# Recognizing the Aromatic and Basic Surface of a PadR Regulator

The target, a PadR family transcriptional regulator from Micromonosporaceae, presents a chemically mixed site. Aromatic rings offer surfaces for packing, glycines leave the backbone exposed, and arginine and lysine side chains carry positive charge at the ends of flexible hydrocarbon stems. A binder has to cover the nonpolar parts without burying polar groups that lack partners.

Target sequence: MGGATDPAANWIRAGLGLAIMAALTEGDRHGYALAQRLAEFGLGPIRGGALYPVLNRLESEAAVRSDWLPGEGGPGRKVYAITEAGRQRLADERTRWGEFTDAFDRLLTATSNDNGSGSGSGSSSSGSDGGSSSSGNGGGSDDQQHLTQDSDWGGRPT

Starting design, an 88-residue helical minibinder: GPSPRELARDALKVLEKEEEVLAKKNIEEQADIVAMIIHLYTDKYGIAEETLELLRELAKESPNAPVLAELLENPEGMRLVRKVAKQL

Here is the predicted structure of the unmutated complex.
């Protein structure tokens, strides 16, 4: 169900460029094979209308390239490959993605004890939740690019 | 380059293998898969529409593609395939 009300679909779209580059490190793939591979990780279903604009953007940014791979006994098909620039980008983006998800986890953990979770139960004037119990407040959150740019998701660098 | 019929035959071979997947999908998902597979073969040549029409003809004759044939005989199915193809 790829409906607009599924928040995972939006999250998958935000990380789709990173996912495509990662899948292509396993070998060159045509677009349908990319969609199938991502679905094997639970990152689907990815519609062609979502997939191809990201592939086209990655190609225009030289992170991937396409080749027309001739088929034995049949017509060729368009295959995508990650470039060396794409590998560098992927490595950087993999690191920044980890920092971003750590920051999100820290925020979600820190606020689960506040007004959103227990409606007064864990928030009774105990100072521990308000100040000292912020979990995962470590270094990843200081990477400003993850927190200050709307496009960080499409550009998680190596 | 390759003829639209050759491309349609290759797309059909792939889609015949996907029949059980297609059977579990709604019409929009079916059209998305078909459009992606046609695009796989036709992007370079710009003959996706001609290839799609030939795929419809070939699917009617294939004993191994009943779900695909039903999709492509349905005018809404064809419309949806074309709609997705414009996004690729």
């Amino acid at each position: 169900m790829g409906g607009a009300t599924d928040p995972a679909a939006n999250w998958i779209r935000a990380g789709l460029g990173l996912a495509i580059m990662a899948a292509l490190t396993e070998g060159d793939r045509h677009g349908y094979a990319l969609a199938q591979r991502l679905a094997e990780f639970g990152l689907g279903p990815i519609r062609g209308g979502a997939l191809y604009p990201v592939l086209n953007r990655l190609e225009s940014e030289a992170a991937v390239r396409s080749d027309w791979l001739p088929g034995e006994g049949g017509p060729g098909r368009k295959v995508y490959a990650i470039t060396e620039a794409g590998r560098q980008r992927l490595a950087d983006e993999r690191t920044r993605w980890g920092e971003f998800t750590d920051a999100f986890d820290r925020l979600l953990t820190a606020t689960s004890n506040d007004n959103g979770s227990g409606s007064g139960s864990g928030s009774s004037s105990s100072g521990s939740d308000g100040g000292s119990s912020s979990s995962g407040n470590g270094g990843g959150s200081d990477d400003q690019q993850h927190l200050t740019q709307d496009s960080d998701w499409g550009g998680r660098p190596t | 380059g390759p003829s639209p019929r050759e491309l349609a035959r290759d797309a059909l071979k792939v889609l015949e293998k996907e029949e059980e997947v297609l059977a579990k999908k709604n019409i929009e998902e079916q059209a998305d898969i078909v459009a992606m597979i046609i695009h796989l073969y036709t992007d370079k040549y710009g003959i996706a529409e001609e290839t799609l029409e030939l795929l419809r003809e070939l699917a009617k004759e294939s004993p191994n593609a009943p779900v695909l044939a039903e999709l492509l005989e349905n005018p809404e199915g064809m419309r949806l395939v074309r709609k997705v193809a414009k996004q690729l």

The binder's second helix makes most of the contacts, meeting target Tyr32, Gly48, Tyr52, Trp68, Arg77 and Lys78, among others. Its first helix reaches target Pro75 and Tyr32, and its C terminus rests by target Gly48 and Tyr52.

All structures are computed, and each statement about binding is a prediction from the modeled interface, not a measurement. Every trial is made from, and compared with, the parent, meaning the best design so far.

## Trial 1

E29R, in helix 2, is predicted to weaken binding and is not kept. The original glutamate only grazes target Arg47, and the new arginine cannot be placed reliably. Repulsion between the two positive charges is a plausible cause.

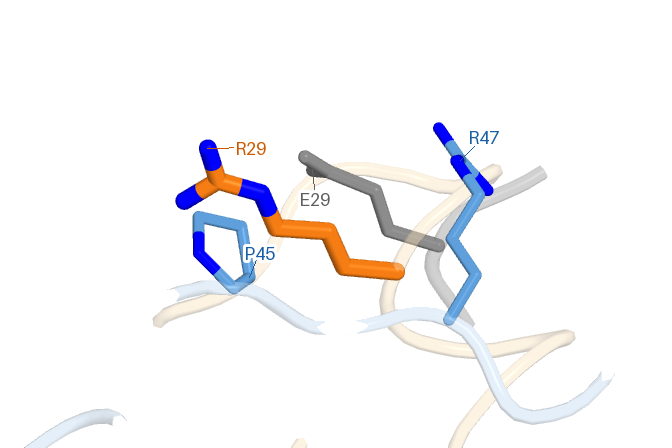
E29R near target Pro45 and Arg47, with the old side chain gray, the new one orange and target residues blue. Here and below, any dashes link polar atoms that lie close in one sampled model; the text follows the consensus of the predictions, so the two can differ.

## Trial 2

K44G brings a large predicted loss. Binder Lys44 lies against target Trp68, whereas the variant has no dependable bound arrangement. Glycine removes the chain that covers the indole ring and may also loosen helix 2.

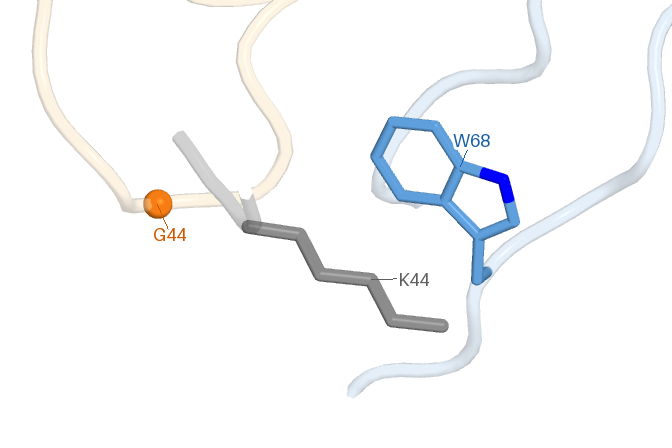
K44G beside target Trp68.

## Trial 3

With M36W/I37Y, computed binding goes down sharply. In the parent, both helix 2 residues touch target Tyr32, and Met36 also reaches target Gly48 and Tyr52. Two bulky rings may overfill this space, but their placement is uncertain and neither can be blamed individually.

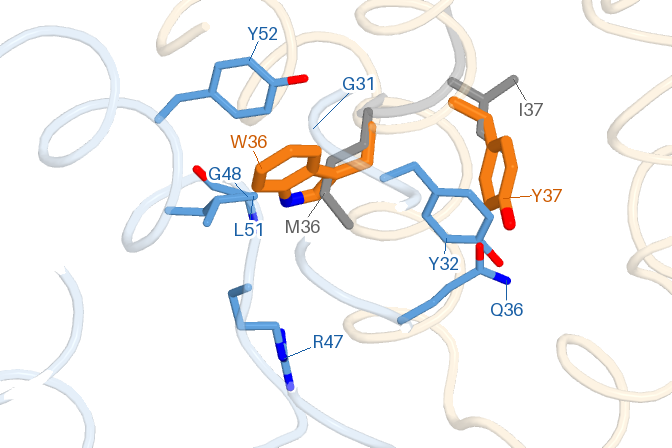
M36W/I37Y laid onto the parent's pose, among target Tyr32, Gly48 and Tyr52.

## Trial 4

D10A/L54A is predicted to bind far more tightly and becomes the parent. In helix 1, Ala10 touches target Pro75 as the aspartate does, and binder Tyr41 now meets that proline too. Binder position 54, in helix 3, has no persistent target contact with either side chain.

Alanine may suit the nonpolar proline ring better than a carboxylate, which is costly to strip of water. The two substitutions are never tested separately, however, so the credit cannot be divided.

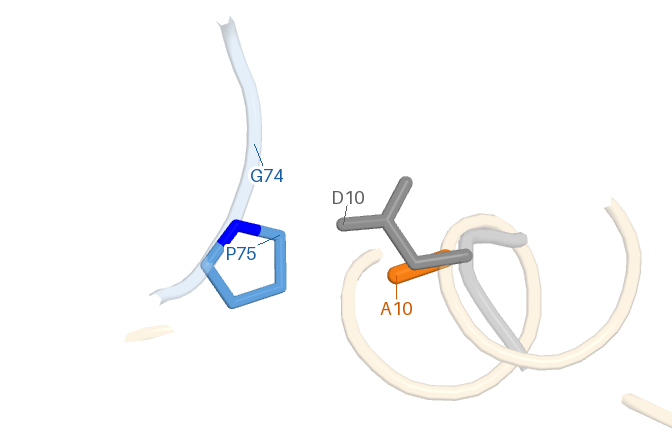
D10A beside target Gly74 and Pro75.

## Trial 5

M36A gives a large predicted loss. The parent's methionine spans target Tyr32, Ala35, Gly48 and Tyr52. The variant's geometry is unresolved, but a methyl group is presumably too short to bridge these residues.

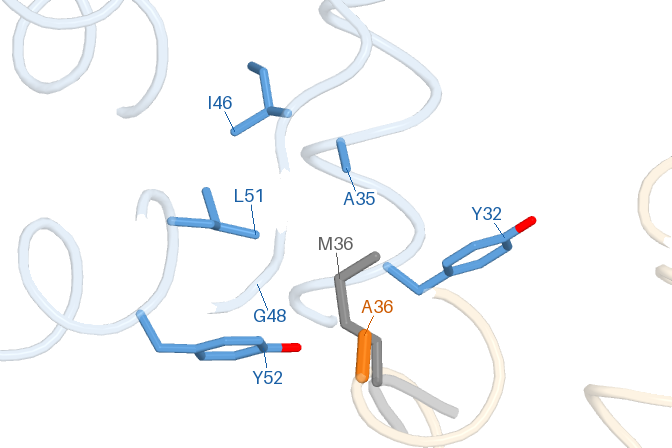
M36A with target Tyr32, Ala35, Gly48 and Tyr52.

## Trial 6

I37D is predicted to weaken binding greatly. Binder Ile37 supplies a hydrocarbon surface for target Tyr32, and no trustworthy placement emerges for aspartate. The likely penalty is a charge pressed against the ring, perhaps compounded by aspartate's low helix propensity.

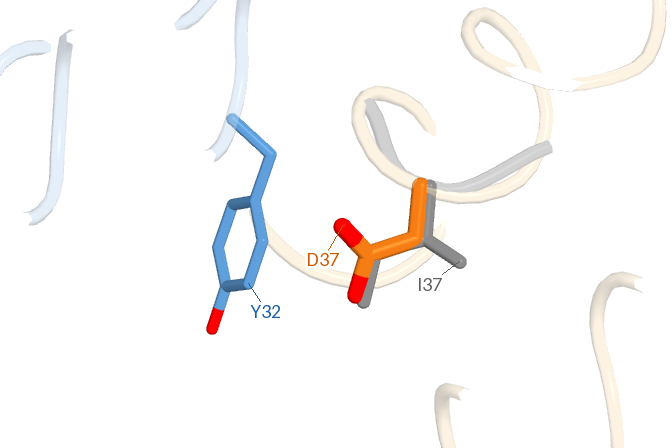
I37D superimposed on the parent's pose, beside target Tyr32.

## Trial 7

V21L/L88F leaves computed binding about the same, and the parent stays. Either side chain at binder position 21, in helix 1, merely brushes target Tyr32. At the C terminus, Phe88 retains leucine's contacts with target Gly48 and Tyr52 and adds Gly49, without evident benefit to the pair.

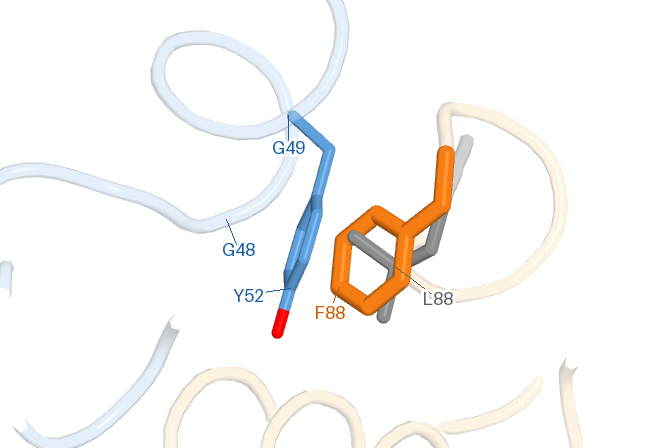
L88F near target Gly48, Gly49 and Tyr52.

## Trial 8

D32H/L40F is predicted to bind much more weakly. In the parent's helix 2, Asp32 rests against target Arg47 and hydrogen-bonds to the Gly48 backbone. Binder Leu40 touches target His30 and shares a backbone hydrogen bond with target Lys78. Neither replacement is located with confidence, so the cause could be the missing carboxylate, crowding by the rings, or both.

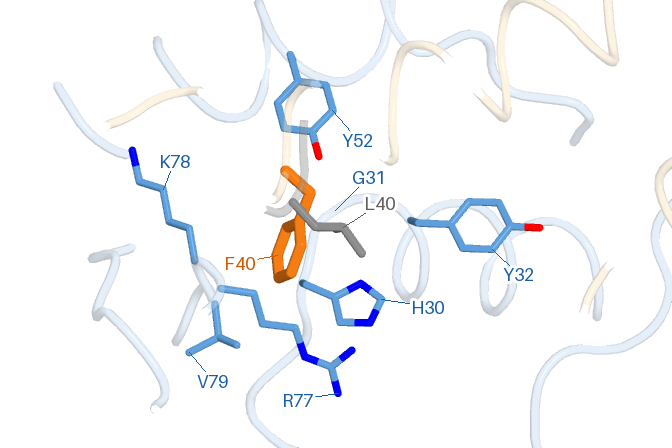
L40F laid onto the parent's pose, near target His30, Tyr52, Arg77 and Lys78.

## Trial 9

D32Y produces a large predicted loss. No reliable bound geometry is found for the tyrosine, but this time binder position 32 changes alone. A short carboxylate probably suits the spot because it can accept a hydrogen bond from target Gly48 while lying beside the positive Arg47.

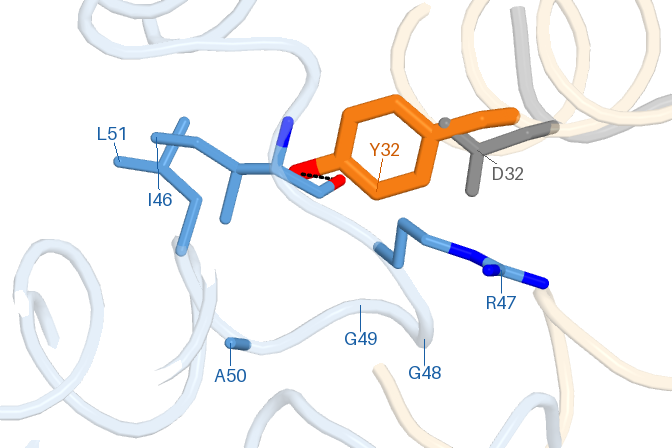
D32Y beside target Arg47, Gly48 and Gly49.

## Trial 10

Computed binding goes down steeply with Y41E/L88H. The parent's Tyr41, in helix 2, lies against target Pro75 and Arg77, while its Leu88 covers target Gly48 and Tyr52. Both replacements are more polar and may sacrifice packing, although their positions are uncertain and their effects inseparable.

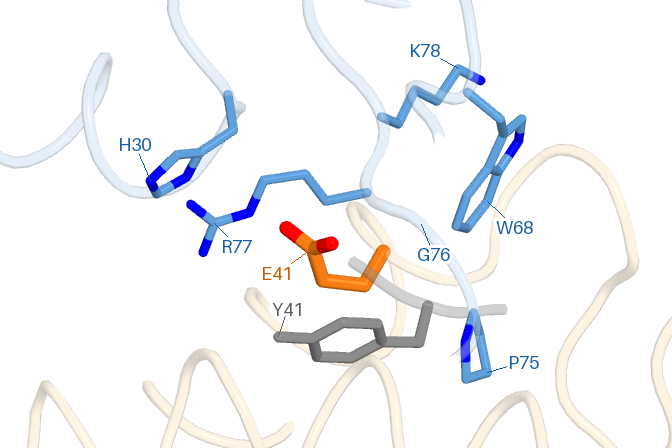
Y41E near target Pro75, Gly76 and Arg77.

## Trial 11

E29W makes essentially no difference to predicted binding and is not kept. Glutamate skims target Pro45 and Arg47, whereas tryptophan settles against both and against Ile46. At this apparently peripheral position, extra packing may only offset the removal of a favorable charge.

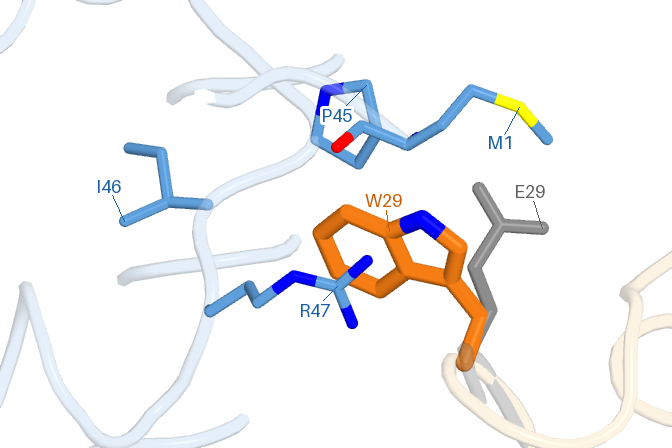
E29W with target Pro45, Ile46 and Arg47.

## Trial 12

With L7M, computed binding holds roughly level, so the parent stands. Methionine in helix 1 contacts target Pro75 just as leucine does, and binder Gln87 picks up a contact with target Gly49. The proline seems to accept either nonpolar partner.

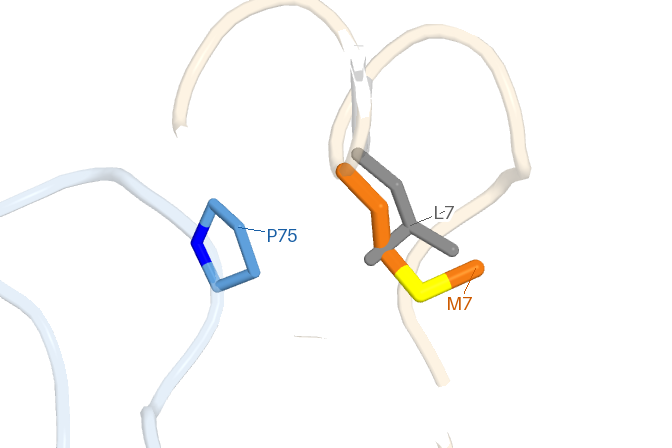
L7M beside target Pro75.

## Trial 13

M36L is predicted to bind far more weakly. Leucine preserves the contacts with target Gly48 and Tyr52 but loses those with Tyr32 and Ala35. Hydrophobicity alone appears insufficient, since the branched side chain lacks methionine's reach and flexibility.

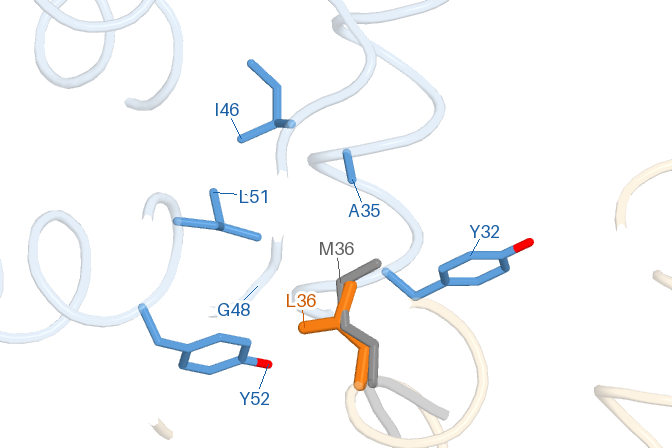
M36L among target Tyr32, Ala35, Gly48 and Tyr52.

## Trial 14

L40Y results in a predicted loss. Tyrosine keeps the contact with target His30 and the backbone bond to Lys78, while adding packing against Arg77 and Lys78 and a hydrogen bond to Arg77. Binder Gln87 also meets target Gly49. These added contacts do not explain the result, though accommodating the larger ring may carry a cost.

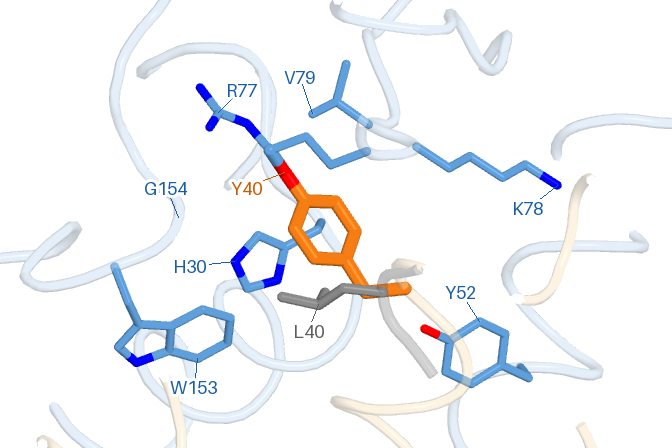
L40Y near target His30, Tyr52, Arg77 and Lys78.

## Trial 15

L7Q/E18V, both in helix 1, is predicted to weaken binding severely. Gln7 scarcely reaches target Pro75, and Val18 gives up glutamate's packing and hydrogen bond with target Tyr32. Either change could be responsible, and a contact gained between binder Gln87 and target Gly49 does not compensate.

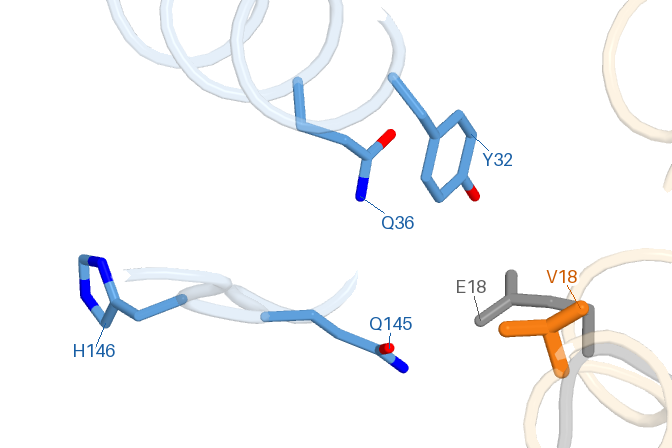
E18V near target Tyr32 and Gln36.

## Trial 16

A large predicted loss follows M36Q. Glutamine holds target Gly48 and Tyr52 but releases Tyr32 and Ala35. The binder also shifts, and its Pro2 leaves target Pro75. Although similar to methionine in length, glutamine ends in a polar amide that probably fits poorly between the target's rings.

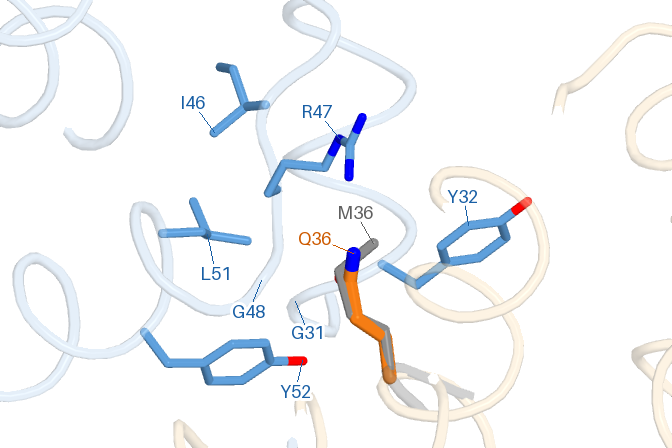
M36Q among target Tyr32, Gly48 and Tyr52.

## Trial 17

D43E is predicted to strengthen binding and is carried forward. Both acids form a salt bridge from helix 2 to target Lys78. Aspartate also touches target Trp68, whereas glutamate here lies along the lysine itself. The extra methylene may let the charges pair more comfortably, outweighing a lost contact between binder Pro2 and target Pro75.

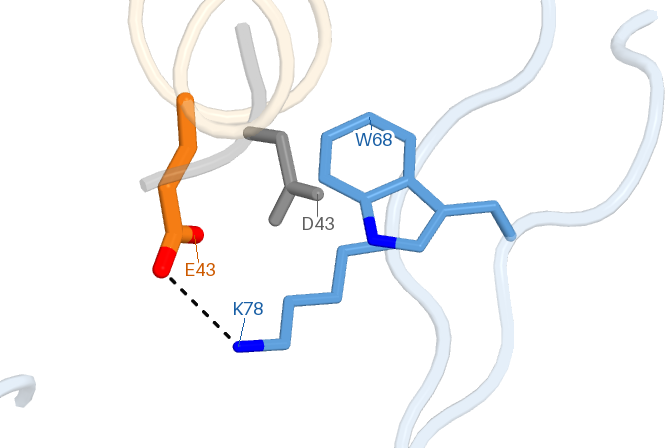
D43E with target Trp68 and Lys78.

## Trial 18

With L40D, computed binding goes up, and the substitution is kept. Aspartate maintains leucine's packing against target Arg77 and the backbone bond to Lys78. It loses the target His30 contact but adds a salt bridge to Arg77 and a hydrogen bond to Tyr52. Nearby, binder Val14 now touches target Arg77, and binder Tyr41 trades target Pro75 for Gly76.

Aspartate probably succeeds here, unlike at binder position 37, because its charge finds polar partners that repay the loss of water.

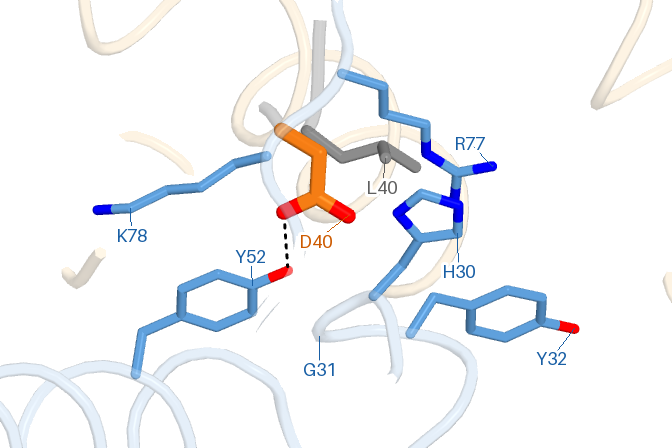
L40D among target His30, Tyr52, Arg77 and Lys78.

## The resulting design

The best design overall carries D10A/L40D/D43E/L54A. It is predicted to bind far more tightly than the start, and its interface is modeled with confidence.

Final sequence: GPSPRELARAALKVLEKEEEVLAKKNIEEQADIVAMIIHDYTEKYGIAEETLEALRELAKESPNAPVLAELLENPEGMRLVRKVAKQL

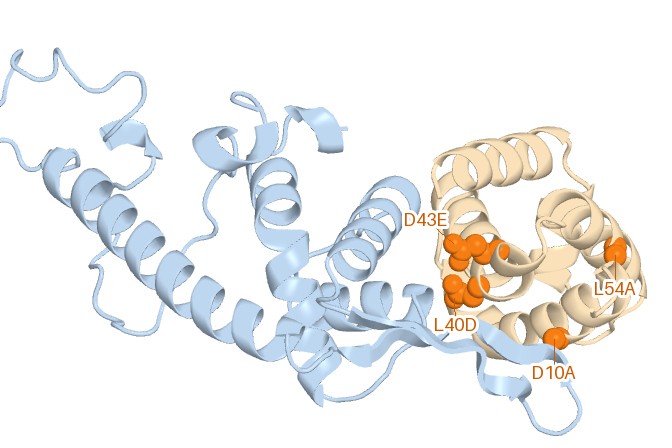
The final complex, with the target pale blue, the binder pale orange and the side chains that differ from the start as orange spheres.

## What this target asks of a binder

The predictions favor a helix 2 that combines fitted packing with precisely placed acids. For packing, the binder uses Met36 to span target Tyr32 and Tyr52, Ile37 against target Tyr32, and Lys44 against target Trp68. Its preferred acids are Asp32 by target Arg47 and Gly48, Asp40 between target Tyr52 and Arg77, and Glu43 at target Lys78.

Nonpolar side chains at binder positions 7 and 10 appear to suit target Pro75. Binder Glu18, Tyr41 and a hydrophobic residue 88 also seem worth retaining, although the evidence for these preferences comes mostly from paired substitutions.

On the binder, the predictions disfavor a shorter, branched or polar replacement for Met36, aspartate at 37, glycine at 44, arginine at 29, and tyrosine at 32 or 40. Extra aromatic contact at the edges brings no evident predicted gain, so matching shape and charge seems to count for more than covering additional surface.